The target is a disulfide bond formation protein from Bacilli, with this sequence: MTSSLKQIAEKIVFIIEEEYPKQKSVTGSIQSIYQLANAIIESGEVAKNINLKSLVRMFADETTHYQSEIIYLLQDLDKELKKNEHKR

The starting design is a minibinder of 92 residues: SDAPIVEAAIRVLEAVNGDPKKELEKLKKQYENQPPKSPVMRTVIIIIYIAVKKGASVDEIKDRLEDVLEDDISEIDAENIKRLIKTLEEQQ

Backbone model:
Amino acid sequence: MTSSLKQIAEKIVFIIEEEYPKQKSVTGSIQSIYQLANAIIESGEVAKNINLKSLVRMFADETTHYQSEIIYLLQDLDKELKKNEHKR
Amino acid sequence: SDAPIVEAAIRVLEAVNGDPKKELEKLKKQYENQPPKSPVMRTVIIIIYIAVKKGASVDEIKDRLEDVLEDDISEIDAENIKRLIKTLEEQQ
Repeated sequence: MTSSLKQIAEKIVFIIEEEYPKQKSVTGSIQSIYQLANAIIESGEVAKNINLKSLVRMFADETTHYQSEIIYLLQDLDKELKKNEHKR
Repeated sequence: SDAPIVEAAIRVLEAVNGDPKKELEKLKKQYENQPPKSPVMRTVIIIIYIAVKKGASVDEIKDRLEDVLEDDISEIDAENIKRLIKTLEEQQ
């Protein structure tokens, strides 16, 4: 459970640090995604009321970088979270 | 409005079982010239670009687009996404 989430979150952090090093510290979708991914890495948990689809839309609206894997990885993260909900 | 980039995406999906490299480059250039105005459609185009470039299966690409369609989205965006899904179904 947490291992797959951590792997996805680590990829997200890596991409943000490489492609958006300044935006991670400025209020916006990139900072929100950065904080979410780091919380997953540290605790293995995601806040129950996080809307990943809303974050994806905000990121897509804020960026012209069509080649960034962040959206793809956010879908992967959302799918992994839903898989764990079904197990319960 | 978003018709040209939807057509470019259709061309990518039509090539998905072959060699989509030329169509991917055309989609990239269309996006750079005139990105979708809708954040939903920007999301969709990015998903298609990344997934096809990574060699994802038709089933995986379809599943990712259906996930977007579950959102509360405009009728125009929903119609465009359904066209893309139908194109994928035609490749199966």

The site on the target consists of two helical stretches, K53 to D61 and E69 to K79, and the loop between them, which carries Y66. The binder lays helix 3 across this surface, with helix 2 beside the loop and helix 4 facing a largely polar, charged flank. All effects on binding described here, like the structures, are computed and have not been measured. Each candidate makes substitutions in the binder and is compared with the baseline, the best design so far.

What happens when Y31P, I50A and A51F are combined? In the starting design, Y31 rests on target Y66, I50 on target Q67, E69 and Y72, and A51 on that same Y72. The candidate ranks far worse and cannot be placed reliably on the target. Proline may disrupt helix 2, alanine may leave a gap and phenylalanine may crowd its neighbours, but their effects cannot be separated.

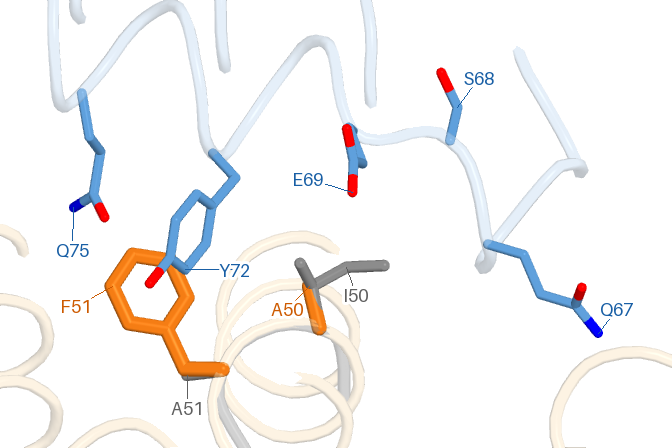
I50A and A51F are laid onto the earlier pose near target Q67, E69 and Y72, with old side chains gray, new ones orange and target residues blue. The close-ups each come from a single predicted structure, whose polar contacts are dashed; the text counts only contacts that most of the models share.

What does I46N do on its own? This isoleucine in helix 3 lies against target Y66 and I71. Predicted affinity is higher, and the candidate becomes the baseline. Asparagine keeps both contacts and adds hydrogen bonds to the backbone of target Y66 and S68. It probably satisfies polar groups in the loop that a hydrocarbon side chain can only cover.

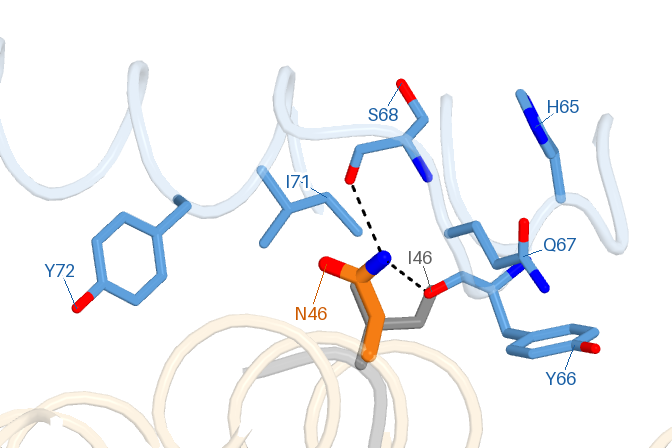
I46N is shown with target Y66, S68 and I71.

How do E14Q, R42H and I47L fare? E14 has no lasting contact with the target, R42 hydrogen-bonds to the backbone of target A60 and D61, and I47 touches target I71 and Q75. The ranking is about level, so the baseline stays. Histidine bonds to the backbone of target A60 and T63, and leucine also reaches target Y72, with no evident net benefit.

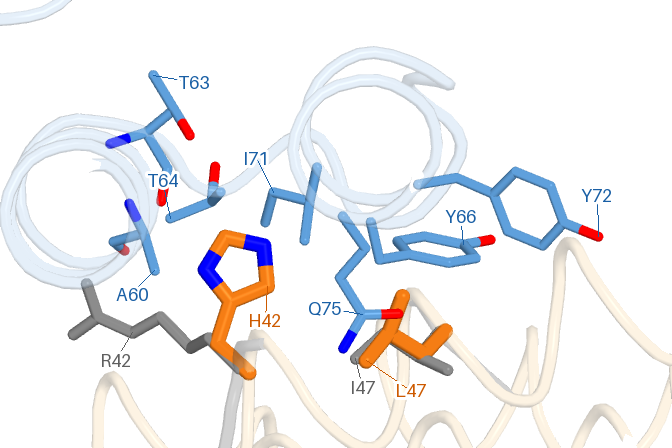
R42H and I47L appear beside target A60, T63, I71, Y72 and Q75.

What follows from Y31V, R64S and D71Q? Y31 touches target T64 and Y66, and the binder's loop residue D71 touches target K53. R64, in helix 4, hydrogen-bonds to target Y72 and Q75 and forms a salt bridge with target D76. The modelled interface deteriorates sharply, leaving no dependable pose. Serine lacks arginine's reach and charge, a plausible cause, though the other substitutions may contribute.

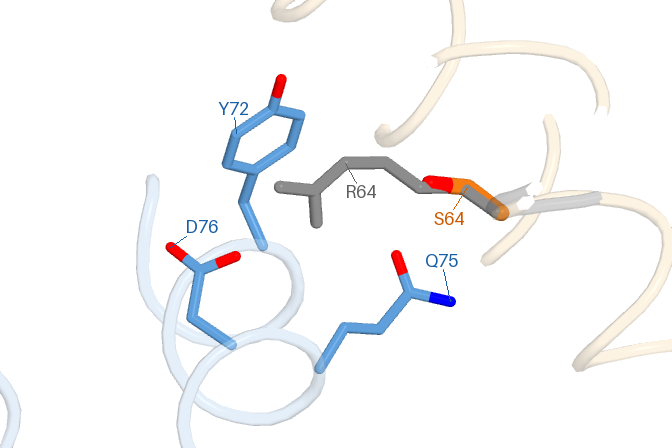
R64S is overlaid on the earlier pose beside target Y72, Q75 and D76.

And R64V with E70A? Both sit in helix 4, where R64 engages target Y72, Q75 and D76, while E70 only grazes target K53 and K82. This candidate ranks far worse, and its placement is uncertain. Since E70 makes so little contact, the likelier cause is that valine cannot reproduce the arginine's polar network.

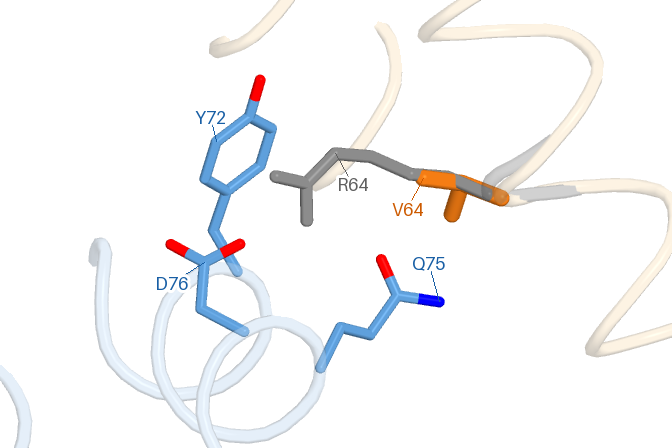
R64V is set on the earlier pose with target Y72, Q75 and D76.

What is the effect of N46F alone? The baseline's asparagine bonds to the backbone of target Y66 and S68. Predicted affinity is much lower. Phenylalanine touches target F59, H65, Y66 and I71, but its ring cannot make those hydrogen bonds, and binder R42 loses its bond to target A60. Polar pairing appears to matter more here than added bulk.

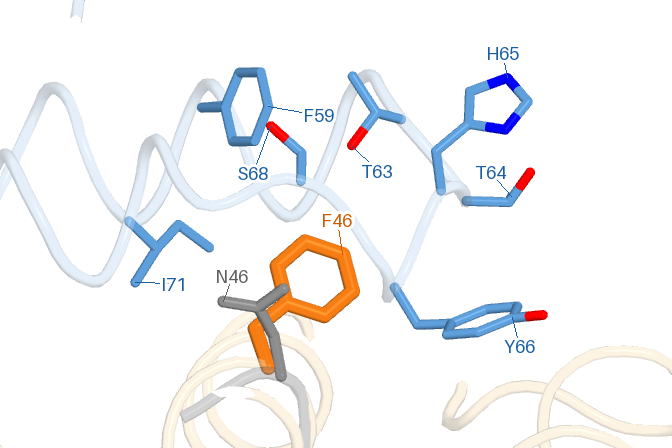
N46F is drawn among target F59, H65, Y66, S68 and I71.

Where do P39H, I50G and R64P lead? P39 rests on target D61, I50 on target Q67, E69 and Y72, and R64 holds its network around target Q75. The result ranks far worse, with no trustworthy arrangement of the complex. Glycine and proline remove interface side chains, and both tend to destabilize the middle of a helix, so the fold may suffer too.

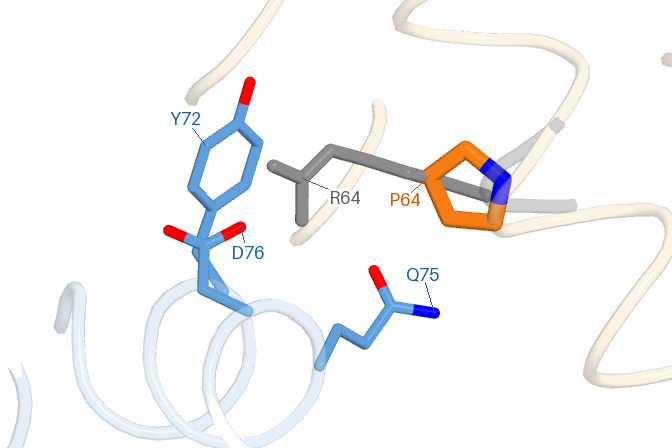
R64P is superimposed on the earlier pose near target Y72, Q75 and D76.

How does helix 3 respond to T43Y, N46I and A51G? T43 touches target V56 and I71, N46 bonds to the target loop, and A51 touches target Y72. The modelled interface deteriorates greatly. Tyrosine gains a hydrogen bond to target Q75, and the glycine backbone gains one to target Y72, but the asparagine's bonds are gone. Undoing I46N probably explains part of the drop, and the bulky tyrosine may shift the helix.

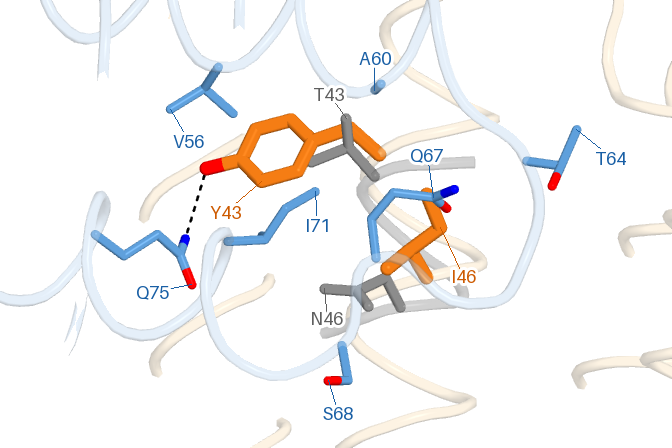
N46I and T43Y are shown with target V56, A60, I71 and Q75.

What about N46S with D72H? N46 bonds to the backbone of target Y66 and S68, and the binder's loop residue D72 makes a backbone hydrogen bond to target R57. Predicted affinity is essentially unchanged, and neither substitution is kept. Histidine only skims target R57, while serine retains the bond to target Y66, suggesting that another small polar residue can serve at position 46.

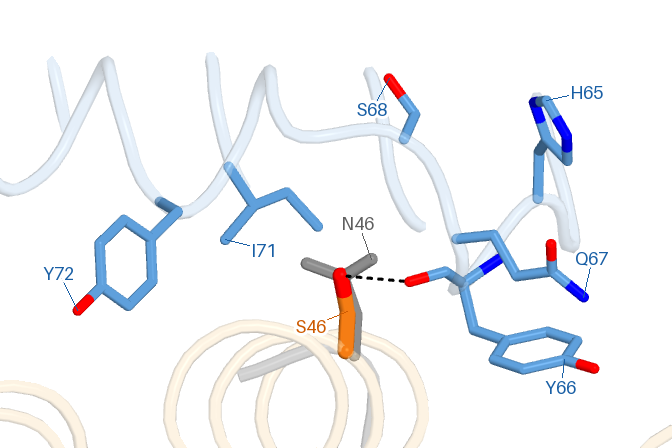
N46S appears with target Y66, S68 and I71.

What comes of Y31M, I47M and A56V? Y31 lies against target T64 and Y66, I47 lies against target I71 and Q75, and the binder's A56 just brushes target Y72. The candidate ranks far worse. M47 trades target I71 for Y72, and although M31 still touches target Y66, binder K28 and E32 lose their hold on it. Either disturbance could account for the decline.

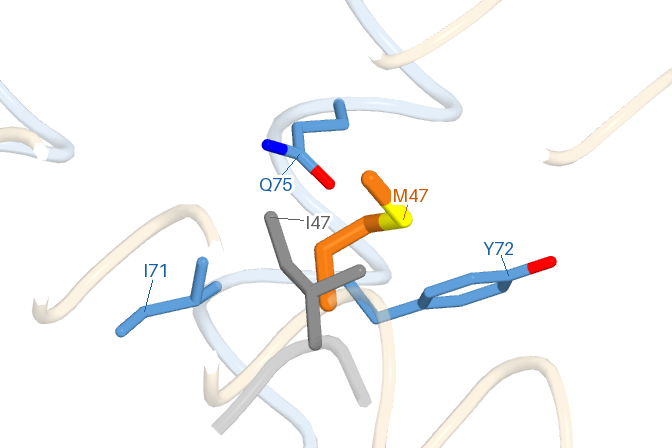
I47M is drawn beside target I71, Y72 and Q75.

How does the pair P39I and T43I compare? In helix 3, P39 touches target D61, and T43 touches target V56 and I71. The modelled interface improves, and both substitutions join N46 in the baseline. I39 keeps the same partner, while I43 extends its contacts to target R57 and A60, and binder D71 gains a salt bridge with target K53. Fuller nonpolar packing at position 43 is a reasonable explanation, although neither substitution is tested alone.

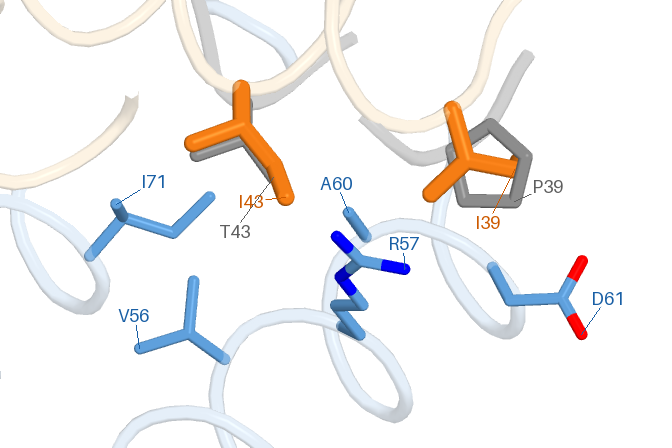
T43I and P39I are shown against target V56, R57, A60, D61 and I71.

What do K28G, I47L and A56D bring? K28 has only glancing contact with target Y66 and Q67, as does A56 with target Y72, and I47 touches target I71 and Q75. The candidate ranks better, so all three are carried forward. Leucine adds contact with target Y72, and aspartate hydrogen-bonds to that tyrosine in place of binder E60. I47L also belongs to an earlier candidate that ranks level, so the gain may depend on its companions or on the changed baseline.

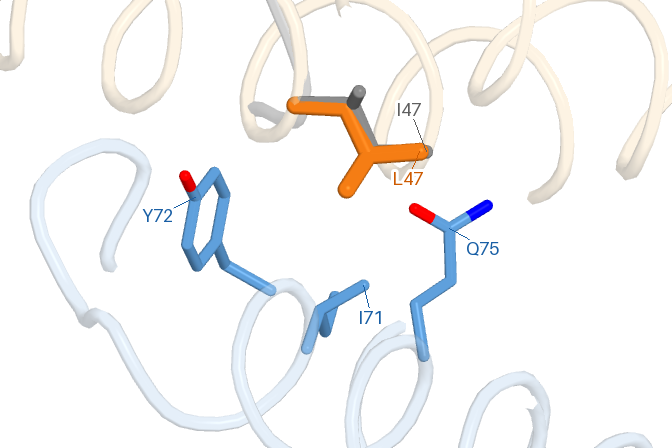
I47L is pictured with target I71, Y72 and Q75.

What if G28S, L47M and I73L are made together? G28 and I73 hardly reach target Y66 and R57, respectively, whereas L47 spans target I71, Y72 and Q75. Predicted affinity is far lower. Serine hydrogen-bonds to target Y66 and Q67, but binder E32 loses its own bond to that tyrosine, and methionine touches only target Q75. The flexible, unbranched chain may fill this patch less well than leucine.

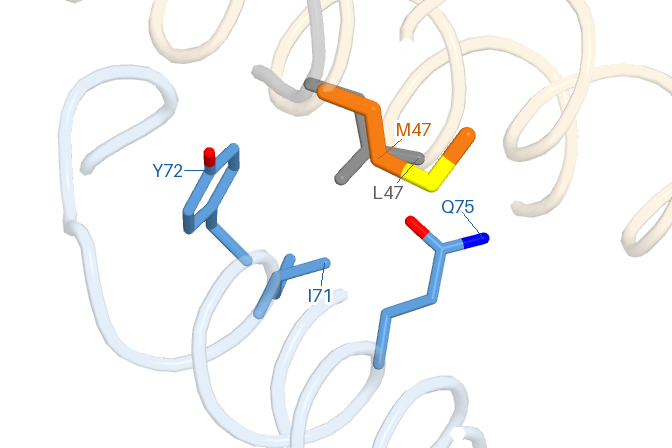
L47M is seen next to target I71, Y72 and Q75.

Does A51V alter the picture? In the baseline, this helix 3 alanine scarcely meets target Y72. The ranking hardly moves, and alanine stays. Valine does rest on the tyrosine, but binder D56 stops packing there and binder D63 loses its salt bridge with target K79, so the changes may cancel.

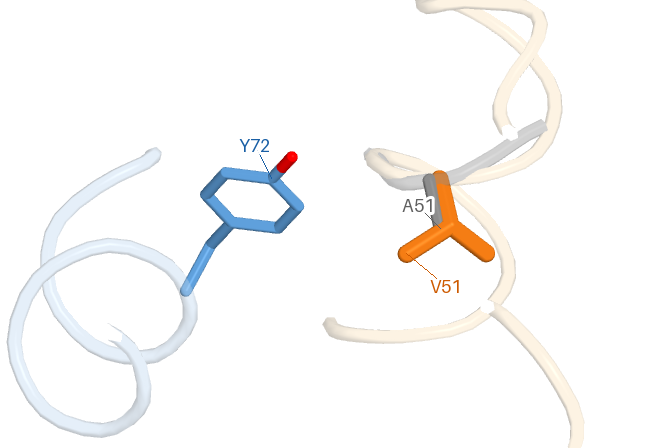
A51V is shown beside target Y72.

How does I39V perform? The isoleucine touches target D61. Predicted affinity stays about the same, and I39 is retained. Valine contacts target R57, A60 and D61, so either branched nonpolar residue seems adequate here.

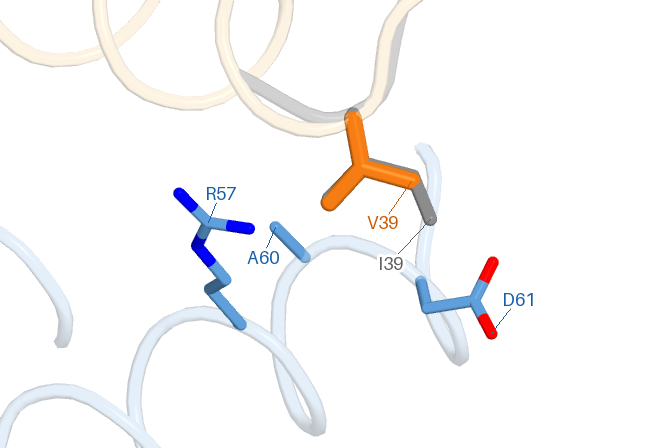
I39V appears with target R57, A60 and D61.

What results from L47M, K54L and D67E? L47 covers target I71, Y72 and Q75, K54 forms a salt bridge with target E69, and D67 pairs with target K53 and hydrogen-bonds to target Q75. The candidate ranks far worse and yields no convincing pose. Leucine removes a charge pair, the longer glutamate may misalign another, and methionine may fit poorly, but no single cause is isolated.

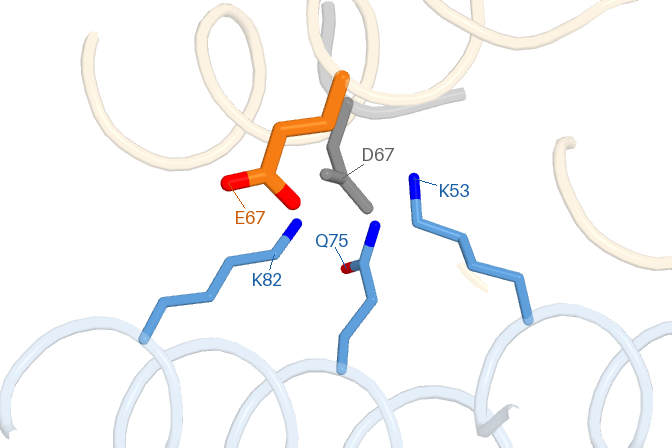
D67E is laid onto the earlier pose near target K53, Q75 and K82.

Does I73E make a difference? This binder loop residue lies at the fringe of target R57. The candidate ranks about level and is not adopted. Glutamate also makes only marginal contact and forms no salt bridge, which may be why the complementary charge adds nothing evident.

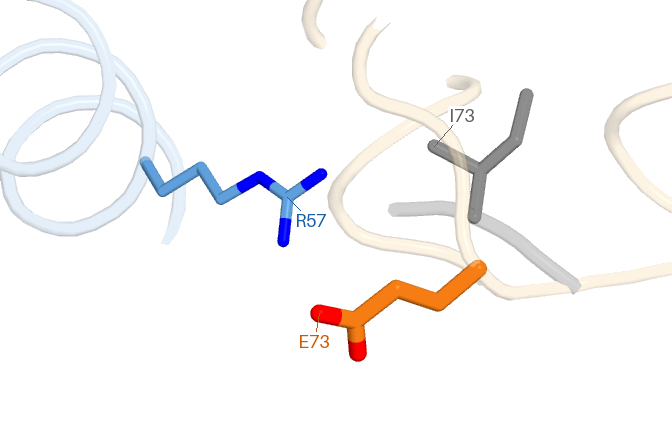
I73E is drawn near target R57.

What happens when I5V accompanies I39V? I5, in helix 1, has no persistent target contact, and I39 touches target D61. Predicted affinity is little changed, so the baseline stands. V39 again meets target R57, A60 and D61, while V5 stays out of the interface; both trims appear tolerated.

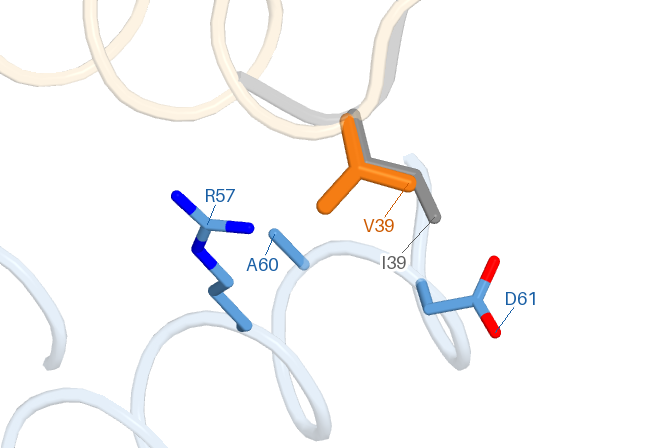
I39V is pictured against target R57, A60 and D61.

How do E32D, L47A and R64V turn out? E32 hydrogen-bonds to target Y66, L47 rests on target I71, Y72 and Q75, and R64 bonds to target Y72, Q75 and D76. The modelled interface deteriorates severely, and no reliable pose emerges. All three side chains become shorter, which probably withdraws support from several parts of the site at once.

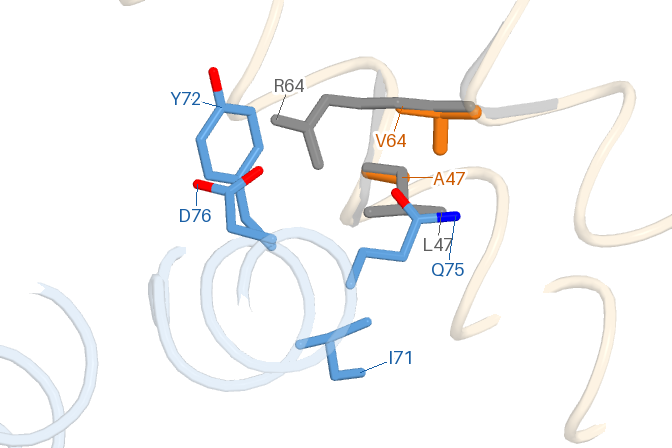
R64V and L47A are overlaid on the earlier pose with target I71, Y72, Q75 and D76.

The best design overall carries K28G, P39I, T43I, I46N, I47L and A56D. It ranks far better than the start and has a confidently predicted interface. Its sequence is: SDAPIVEAAIRVLEAVNGDPKKELEKLGKQYENQPPKSIVMRIVINLIYIAVKKGDSVDEIKDRLEDVLEDDISEIDAENIKRLIKTLEEQQ

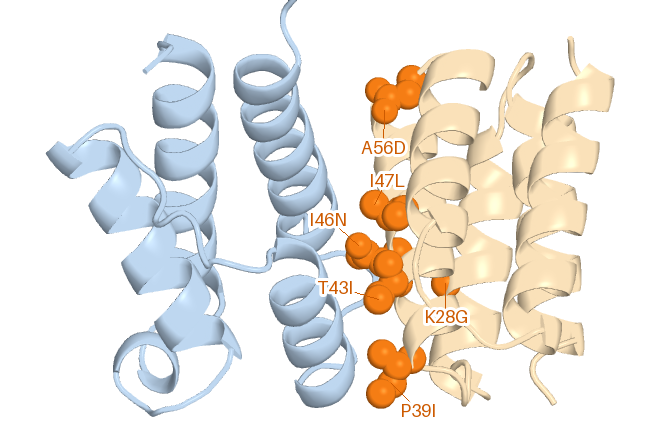
The whole final complex shows the target in pale blue and the binder in pale orange, with side chains that differ from the start as orange spheres.

What, then, does this target want from a binder? The predictions favor branched nonpolar side chains along helix 3: isoleucine or valine at 39, isoleucine at 43 against target V56, A60 and I71, and leucine or isoleucine at 47, with I50 beside target Y72. Position 46 is the exception and the best isolated lesson. It calls for a small polar residue, such as asparagine, that can hydrogen-bond to the backbone of the target loop.

Around that core, the favored designs keep binder Y31 and E32 on target Y66, and binder R64 on target Y72, Q75 and D76. They pair binder K54 with target E69 and binder D67 with target K53, and the best adds a hydrogen bond from binder D56 to target Y72. The predictions argue directly against phenylalanine at 46. They also disfavor replacing R64 or Y31, placing methionine at 47, shrinking I50 and introducing proline into the helices, though these warnings all rest on candidates with several substitutions.